Side-chain swaps in a minibinder against a Prevotellaceae transposase

The starting design is a 94-residue minibinder that rests its first and fourth helices, and a loop, against an IS200/IS605 family transposase from Prevotellaceae. Every structure and binding outcome here is a prediction from a modelled interface, not a measurement.

Target: MSYTQLMYHIVIGTRSHRPVIDQNYERELYSYILSFTKNKNGHLYRVGGMPNHVHLLVGLPSTLTVADFVRMLKISTNNFMKEHQPEFPMFEGWRSEYFAATCSLREKDKIIEYIKNQKTHHAKVCFKDELKQLLEEYGISYNEDYL

Starting design: SPASRQLASLLSQFMRVGGLSPIIRKLLRELAKAKTKKERKRAIKRARRRAEAAGEDEDDEDELVIDLLEDAVDEVSESDDDELAELLSSVPSQ

Predicted starting complex, target first:
């Protein structure tokens, strides 16, 4: 095996950014994401978010692409929330677009802290503006009208 | 109560997760046996102290699990202690 450390900050959002992940039940979703990640031989450093989006800081094996991980994550969590309809009654799926950026070990603690403080952060910043800031920070081209 | 059912569900879910550290597995067993909110908070505090002594990667996963469990414990009212104890009596032990 080669020596790899492939760590990613991933953000997925709910369809139309609707706030449908109830904060009283998000812990069950996050626990499920931990189990999912371990089953894919990944390492989940942190998960957190708001009713309309989820952040992960995750290490993945070199044999698993970010695209495949995110696709499977969306399918699996979509099924989980549909099976838990009383807790997530308005969940209608995830957006197709996602944010992903590589992260160094030096950035790990900063990003973990950012994810831990999502509720405080979004007292001042909506998800669209957060996503714009992330895209600009990582130099990713985007069309503002499609955020 | 919804908070009591949520904590019981979360404990059941974590008990089925493979590869959790011995620190977390001990926390799960202590929470399943605890009868009061005070006992649950003490279990959380002990687990956090043990996790801080662990290695960096192990510490991060342990911290995530402890944070999720602490938030769930904090949501359960002391008036629900008997209900929660009954729910937890059906959770399998290792």
């Amino acid at each position: 095996m080669s020596y790899t450390q492939l760590m990613y900050h991933i953000v997925i959002g709910t369809r139309s950014h609707r706030p449908v992940i109830d904060q009283n039940y998000e812990r069950e979703l996050y626990s499920y994401i931990l189990s999912f990640t371990k089953n894919k031989n990944g390492h989940l450093y942190r998960v957190g978010g708001m009713p309309n989006h989820v952040h992960l800081l995750v290490g993945l094996p070199s044999t698993l692409t970010v695209a495949d991980f995110v696709r499977m994550l969306k399918i699996s969590t979509n099924n989980f929330m549909k099976e838990h309809q009383p807790e997530f009654p308005m969940f209608e799926g995830w957006r197709s677009e996602y944010f992903a950026a590589t992260c160094s070990l030096r950035e790990k603690d900063k990003i973990i802290e950012y994810i831990k403080n999502q509720k405080t952060h979004h007292a001042k910043v909506c998800f669209k503006d957060e996503l714009k800031q992330l895209l600009e920070e990582y130099g990713i081209s985007y069309n503002e009208d499609y955020l | 109560s919804p908070a009591s059912r949520q904590l019981a569900s979360l404990l059941s879910q974590f008990m089925r997760v493979g590869g959790l550290s011995p620190i977390i597995r001990k926390l799960l067993r202590e929470l399943a046996k605890a009868k009061t909110k005070k006992e649950r908070k003490r279990a959380i505090k002990r687990a956090r102290r043990r996790a801080e002594a662990a290695g960096e990667d192990e510490d991060d996963e342990d911290e995530l699990v402890i944070d999720l469990l602490e938030d769930a414990v904090d949501e359960v009212s002391e008036s629900d202690d008997d209900e929660l104890a009954e729910l937890l009596s059906s959770v399998p032990s290792q």

Along binder helix 1, Q6, L10 and F14 meet target N24, R27, E28 and S31, while loop residues V17 and G19 reach target K38. On helix 4, L64 lies against target L44, R46 and V47, and L68 against target R27 and Y30. Around them, binder D60, E61, E63 and D67 form salt bridges with target K108, K38, K116 and R46, respectively.

Trial 1 makes the swaps Q6E, L10F, Q13K and D57N, following which predicted binding is reduced. Binder E6 trades hydrogen bonds to target N24 and R27 for a salt bridge with R27, F10 spreads onto target E28 and S31, and K13 pairs with target E28. These plausible contacts do not explain the decline.

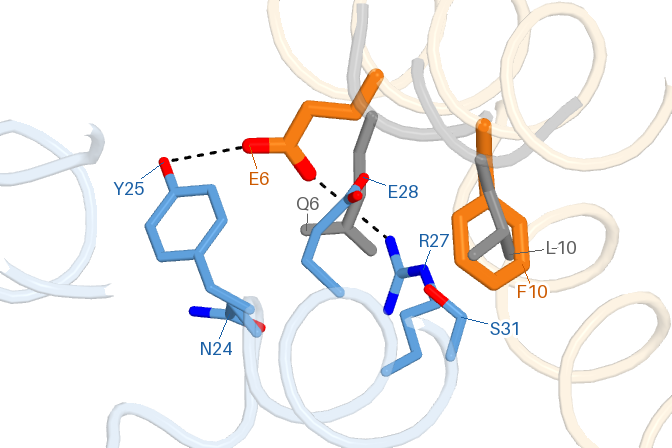
Q6E and L10F, with old side chains in gray, new ones in orange, and target N24, Y25, R27, E28 and S31 in blue. In every panel, a dashed line is a polar contact in that particular model; the description keeps to bonds found in a majority of the models.

Trial 2 combines E56S, D57E, E61F and E63L, and its modelled affinity appears far lower than the starting design's. No reliable pose emerges. Binder E61 and E63 had paired with target K38 and K116, so replacing these acids with hydrophobic groups may cost useful charge attraction.

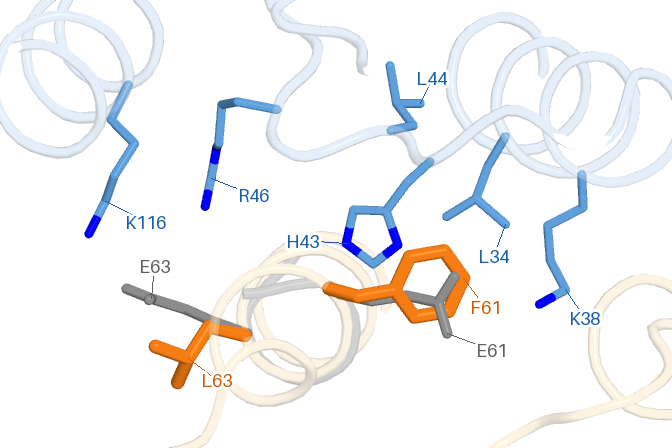
E61F and E63L near target L34, K38, R46 and K116.

For trial 3, with L10G, Q13N and D67L, we'd expect much weaker binding than at the start. The binder's placement becomes uncertain. Glycine removes the side chain that leaned on target R27 and may loosen helix 1, while leucine cannot replace the aspartate's salt bridge to target R46.

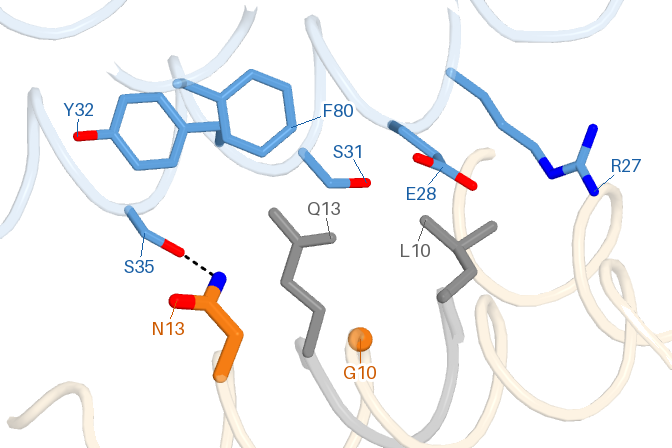
Q13N and L10G near target R27, E28, S31 and F80.

In trial 4, the binder bearing E56R, D57K and E61F is predicted to hold the target far less tightly. Binder R56 gains a salt bridge with target D109. F61 still touches target L34 and K38 and adds H43, but cannot pair with the lysine's charge, and binder D60 slips off target Y45. The losses apparently outweigh the gains.

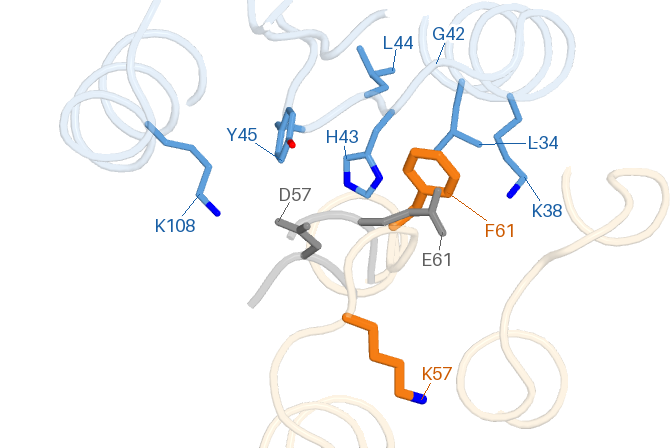
E61F and D57K near target L34, K38, H43 and Y45.

In trial 5, Q6N, Q13H, G19Y and L64M together weaken predicted binding. Binder N6 keeps the glutamine's hydrogen bonds, and H13 adds others to target S31 and S35. However, Y19 lacks the glycine's backbone hydrogen bond to target K38, and M64 exchanges target V47 for L34. Either change could contribute.

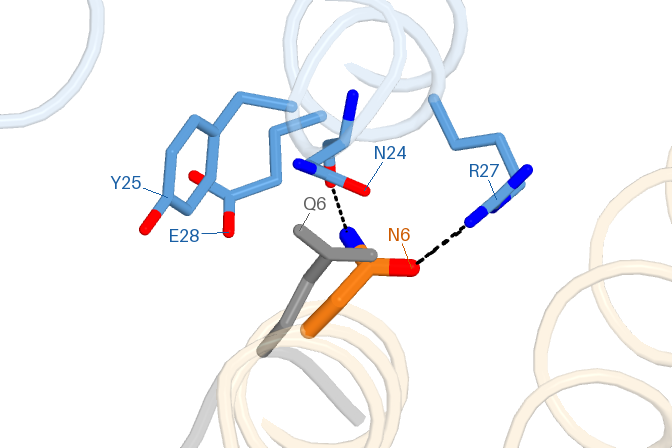
Q6N near target N24, Y25, R27 and E28.

Trial 6 compares S9R, D59K and A72E with the starting design, and the computed outcome is positive for binding. Binder S9 only grazed target E28, whereas the longer R9 forms salt bridges with target E28 and E87. Binder E72 pairs with target R27, which the alanine hardly reached, and binder E75 joins in. K59 finds no steady partner. Matching charges on both helices probably compensates for the loss of binder Q6's hydrogen bonds and E63's salt bridge. All three swaps carry forward into the best design so far.

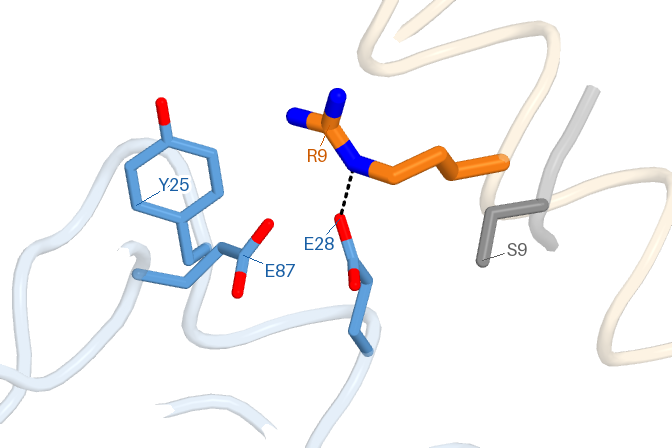
S9R near target Y25, E28 and E87.

Following R9V, F14L, E63W and D67T in trial 7, predicted binding falls sharply, and no dependable pose remains. Valine lacks the reach and charge to pair with target E28 and E87, and threonine cannot form a salt bridge with target R46. Both are also poor helix formers, which may add to the cost.

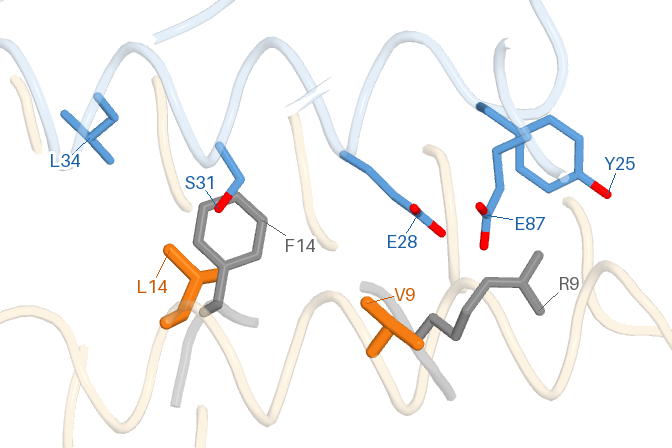
R9V and F14L near target E28, S31, L34 and E87.

Trial 8 brings Q6H, F14Q, E56G and E63D, and computed affinity seems far below that of the best design so far. Binder H6 loses target N24, Q14 hydrogen-bonds to target S31 where the ring had rested, and G56 gives up a salt bridge to target K108. Binder L10, Q13 and G19 also lose contacts, suggesting that helix 1 and its loop sit less well.

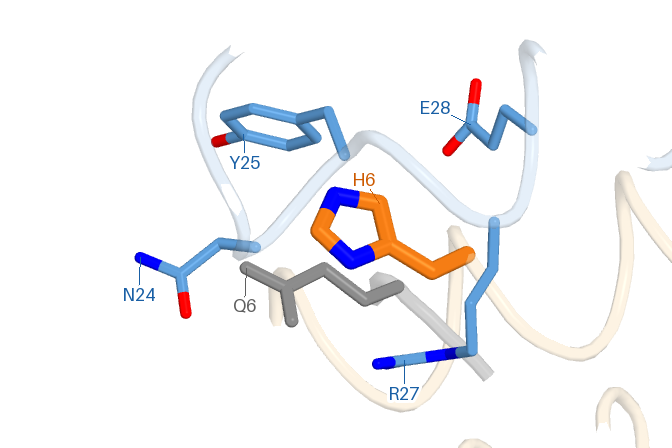
Q6H near target N24, Y25, R27 and E28.

With L10R, E56H, E63Q and E75S in trial 9, we'd expect weaker binding than for the best design so far. Binder R10 leaves target R27 for E28 and S31, perhaps repelled by the like charge. H56 and S75 forfeit salt bridges to target K108 and R27, and extra packing around target L34 and K38 seems not to compensate.

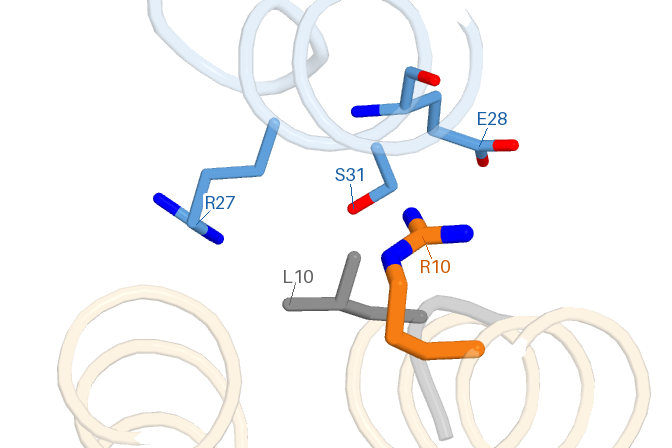
L10R near target R27, E28 and S31.

The trial 10 binder, bearing G19N, E61L and D67L, is modelled to engage much less tightly than the best design so far. It cannot be placed with confidence. The leucines remove the acids that paired with target K38 and R46, and hydrophobic bulk is probably a poor substitute beside those charges.

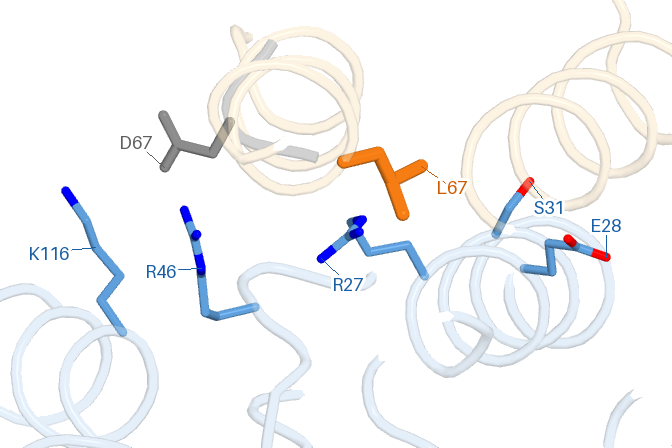
D67L, with the variant laid onto the earlier design's pose, shown with target residues including R46 and K116.

In trial 11, L10K, L20K and D67E greatly weaken predicted binding and leave the pose unresolved. The replaced leucines lay near target R27 and K38, where lysines could be repelled. E67 keeps the charge that paired with target R46, but the effect of its extra length cannot be separated from the other swaps.

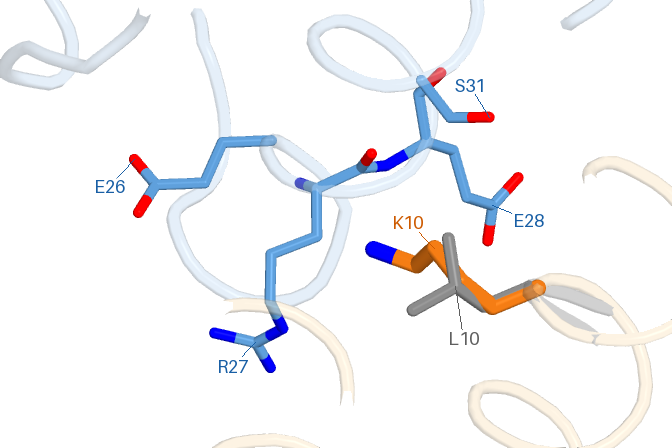
L10K, with the variant laid onto the earlier design's pose, near target E26, R27, E28 and S31.

Trial 12 sets E61I, E63W and L68D against the best design so far, with a strongly negative computed outcome. No trustworthy arrangement is found. Binder L68 had nestled against target R27 and Y30, a role that a short, charged aspartate probably fills badly, and I61 again removes the acid facing target K38.

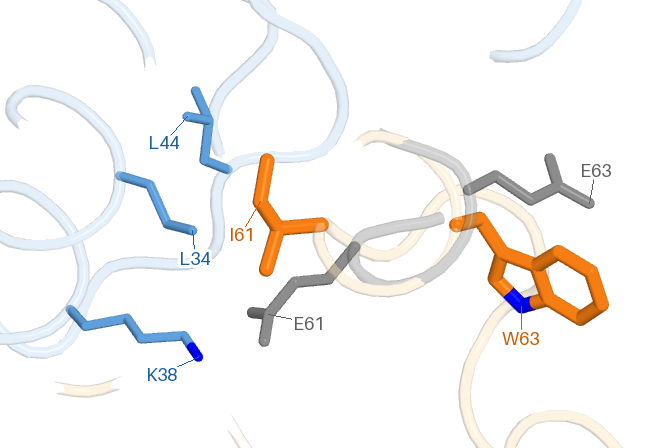
E61I and E63W near target L34, K38 and L44.

Following L10F, F14H, D67E and E75K in trial 13, predicted binding is greatly reduced, and the model does not settle on a pose. Binder K75 puts a positive charge where glutamate had paired with target R27. The helix 1 swaps may also disturb packing against target R27 and S31.

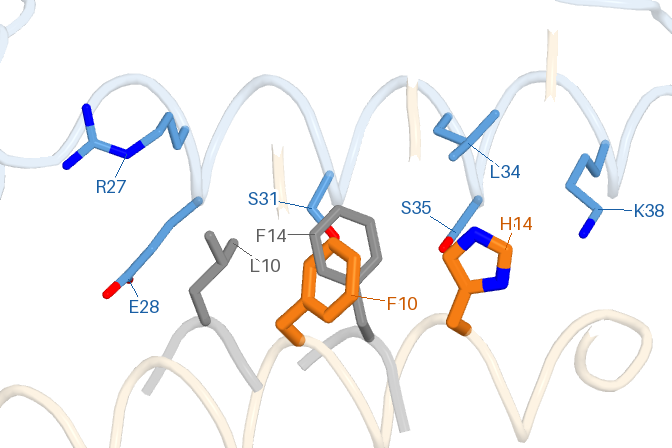
F14H and L10F near target R27, E28, S31 and L34.

Trial 14 introduces Q6P, Q13S, V17I and G18E, and modelled affinity appears higher than that of the best design so far. Binder I17 keeps the valine's contacts with target S35 and K38 and extends to S31. S13 hydrogen-bonds to that same serine, whereas Q13 had touched target E28 and F80. P6 stays against target N24 and Y25, and E18 only brushes target K38. Elsewhere, binder R5 engages target Y25 and E87, R9 settles against target Y25, and D60 no longer sits close to the like charge of target D109, although binder G19 loses its hydrogen bond. A better seating of helix 1 may explain the gain, but no single swap can be credited. All four carry forward.

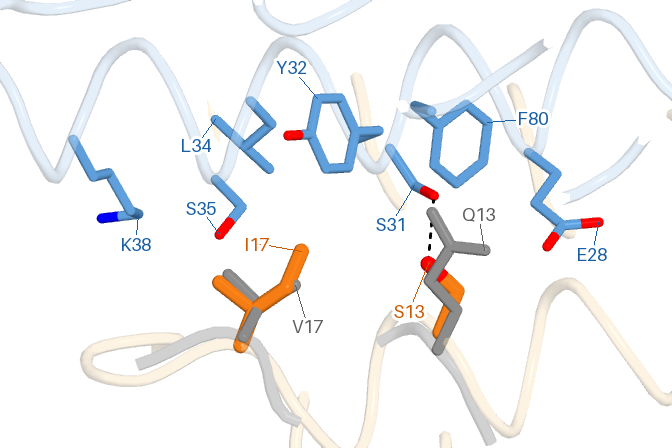
V17I and Q13S near target E28, S31, S35 and K38.

For trial 15, with E56G, D57E and D71E, we'd expect binding about on par with the best design so far. Binder E71 preserves the aspartate's packing and salt bridge with target R27, and loop positions 56 and 57 make little or no contact before or after. The swaps are not kept.

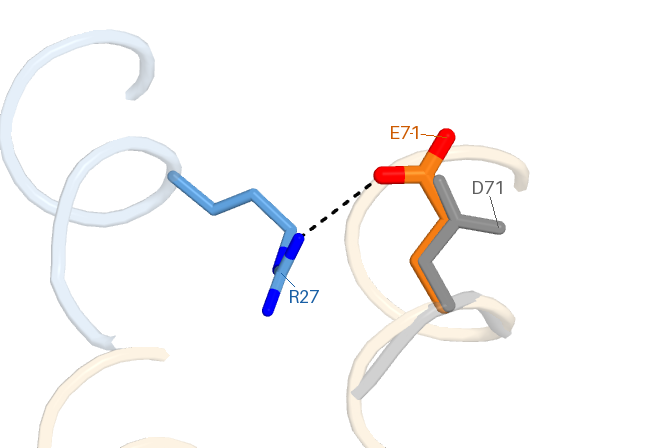
D71E beside target R27.

The best design overall comes from trial 14. It carries Q6P, S9R, Q13S, V17I, G18E, D59K and A72E, and is predicted to bind far better than the start, through a confidently modelled interface.

Final design: SPASRPLARLLSSFMRIEGLSPIIRKLLRELAKAKTKKERKRAIKRARRRAEAAGEDEKDEDELVIDLLEDEVDEVSESDDDELAELLSSVPSQ

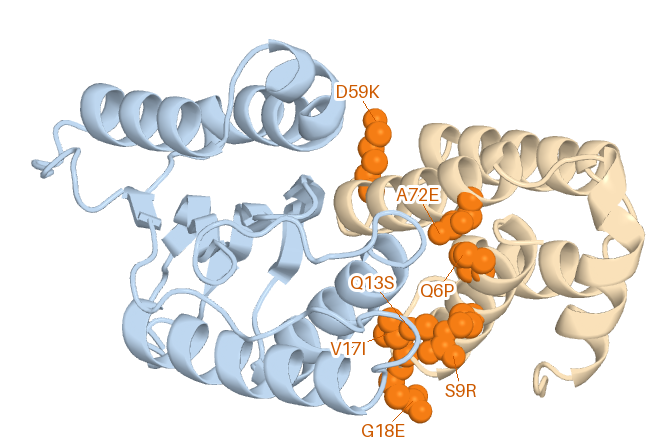
The final complex, with the target in pale blue, the binder in pale orange, and side chains that differ from the start as orange spheres.

Against this target, the predictions favor an acidic helix 4 built around hydrophobic L64 and L68. Binder D60 pairs with target K108, E61 with target K38, and D67 with target R46 and K116, while D71, E72 and E75 surround target R27. Either acid appears acceptable at binder position 71. On helix 1, they favor arginines at positions 5 and 9, facing the target patch of Y25, E28 and E87. Packing from binder P6, L10, F14 and loop residue I17, with a small hydrogen-bonding side chain at 13, completes the interface.

The predictions disfavor hydrophobic replacements for binder E61 and D67, an acid in place of L68, and positive charges near target R27 or K38. Every variant that changes binder L10, F14, G19 or D67 also fares worse. Because the swaps always come in groups, these are trends across variants rather than isolated effects of single residues.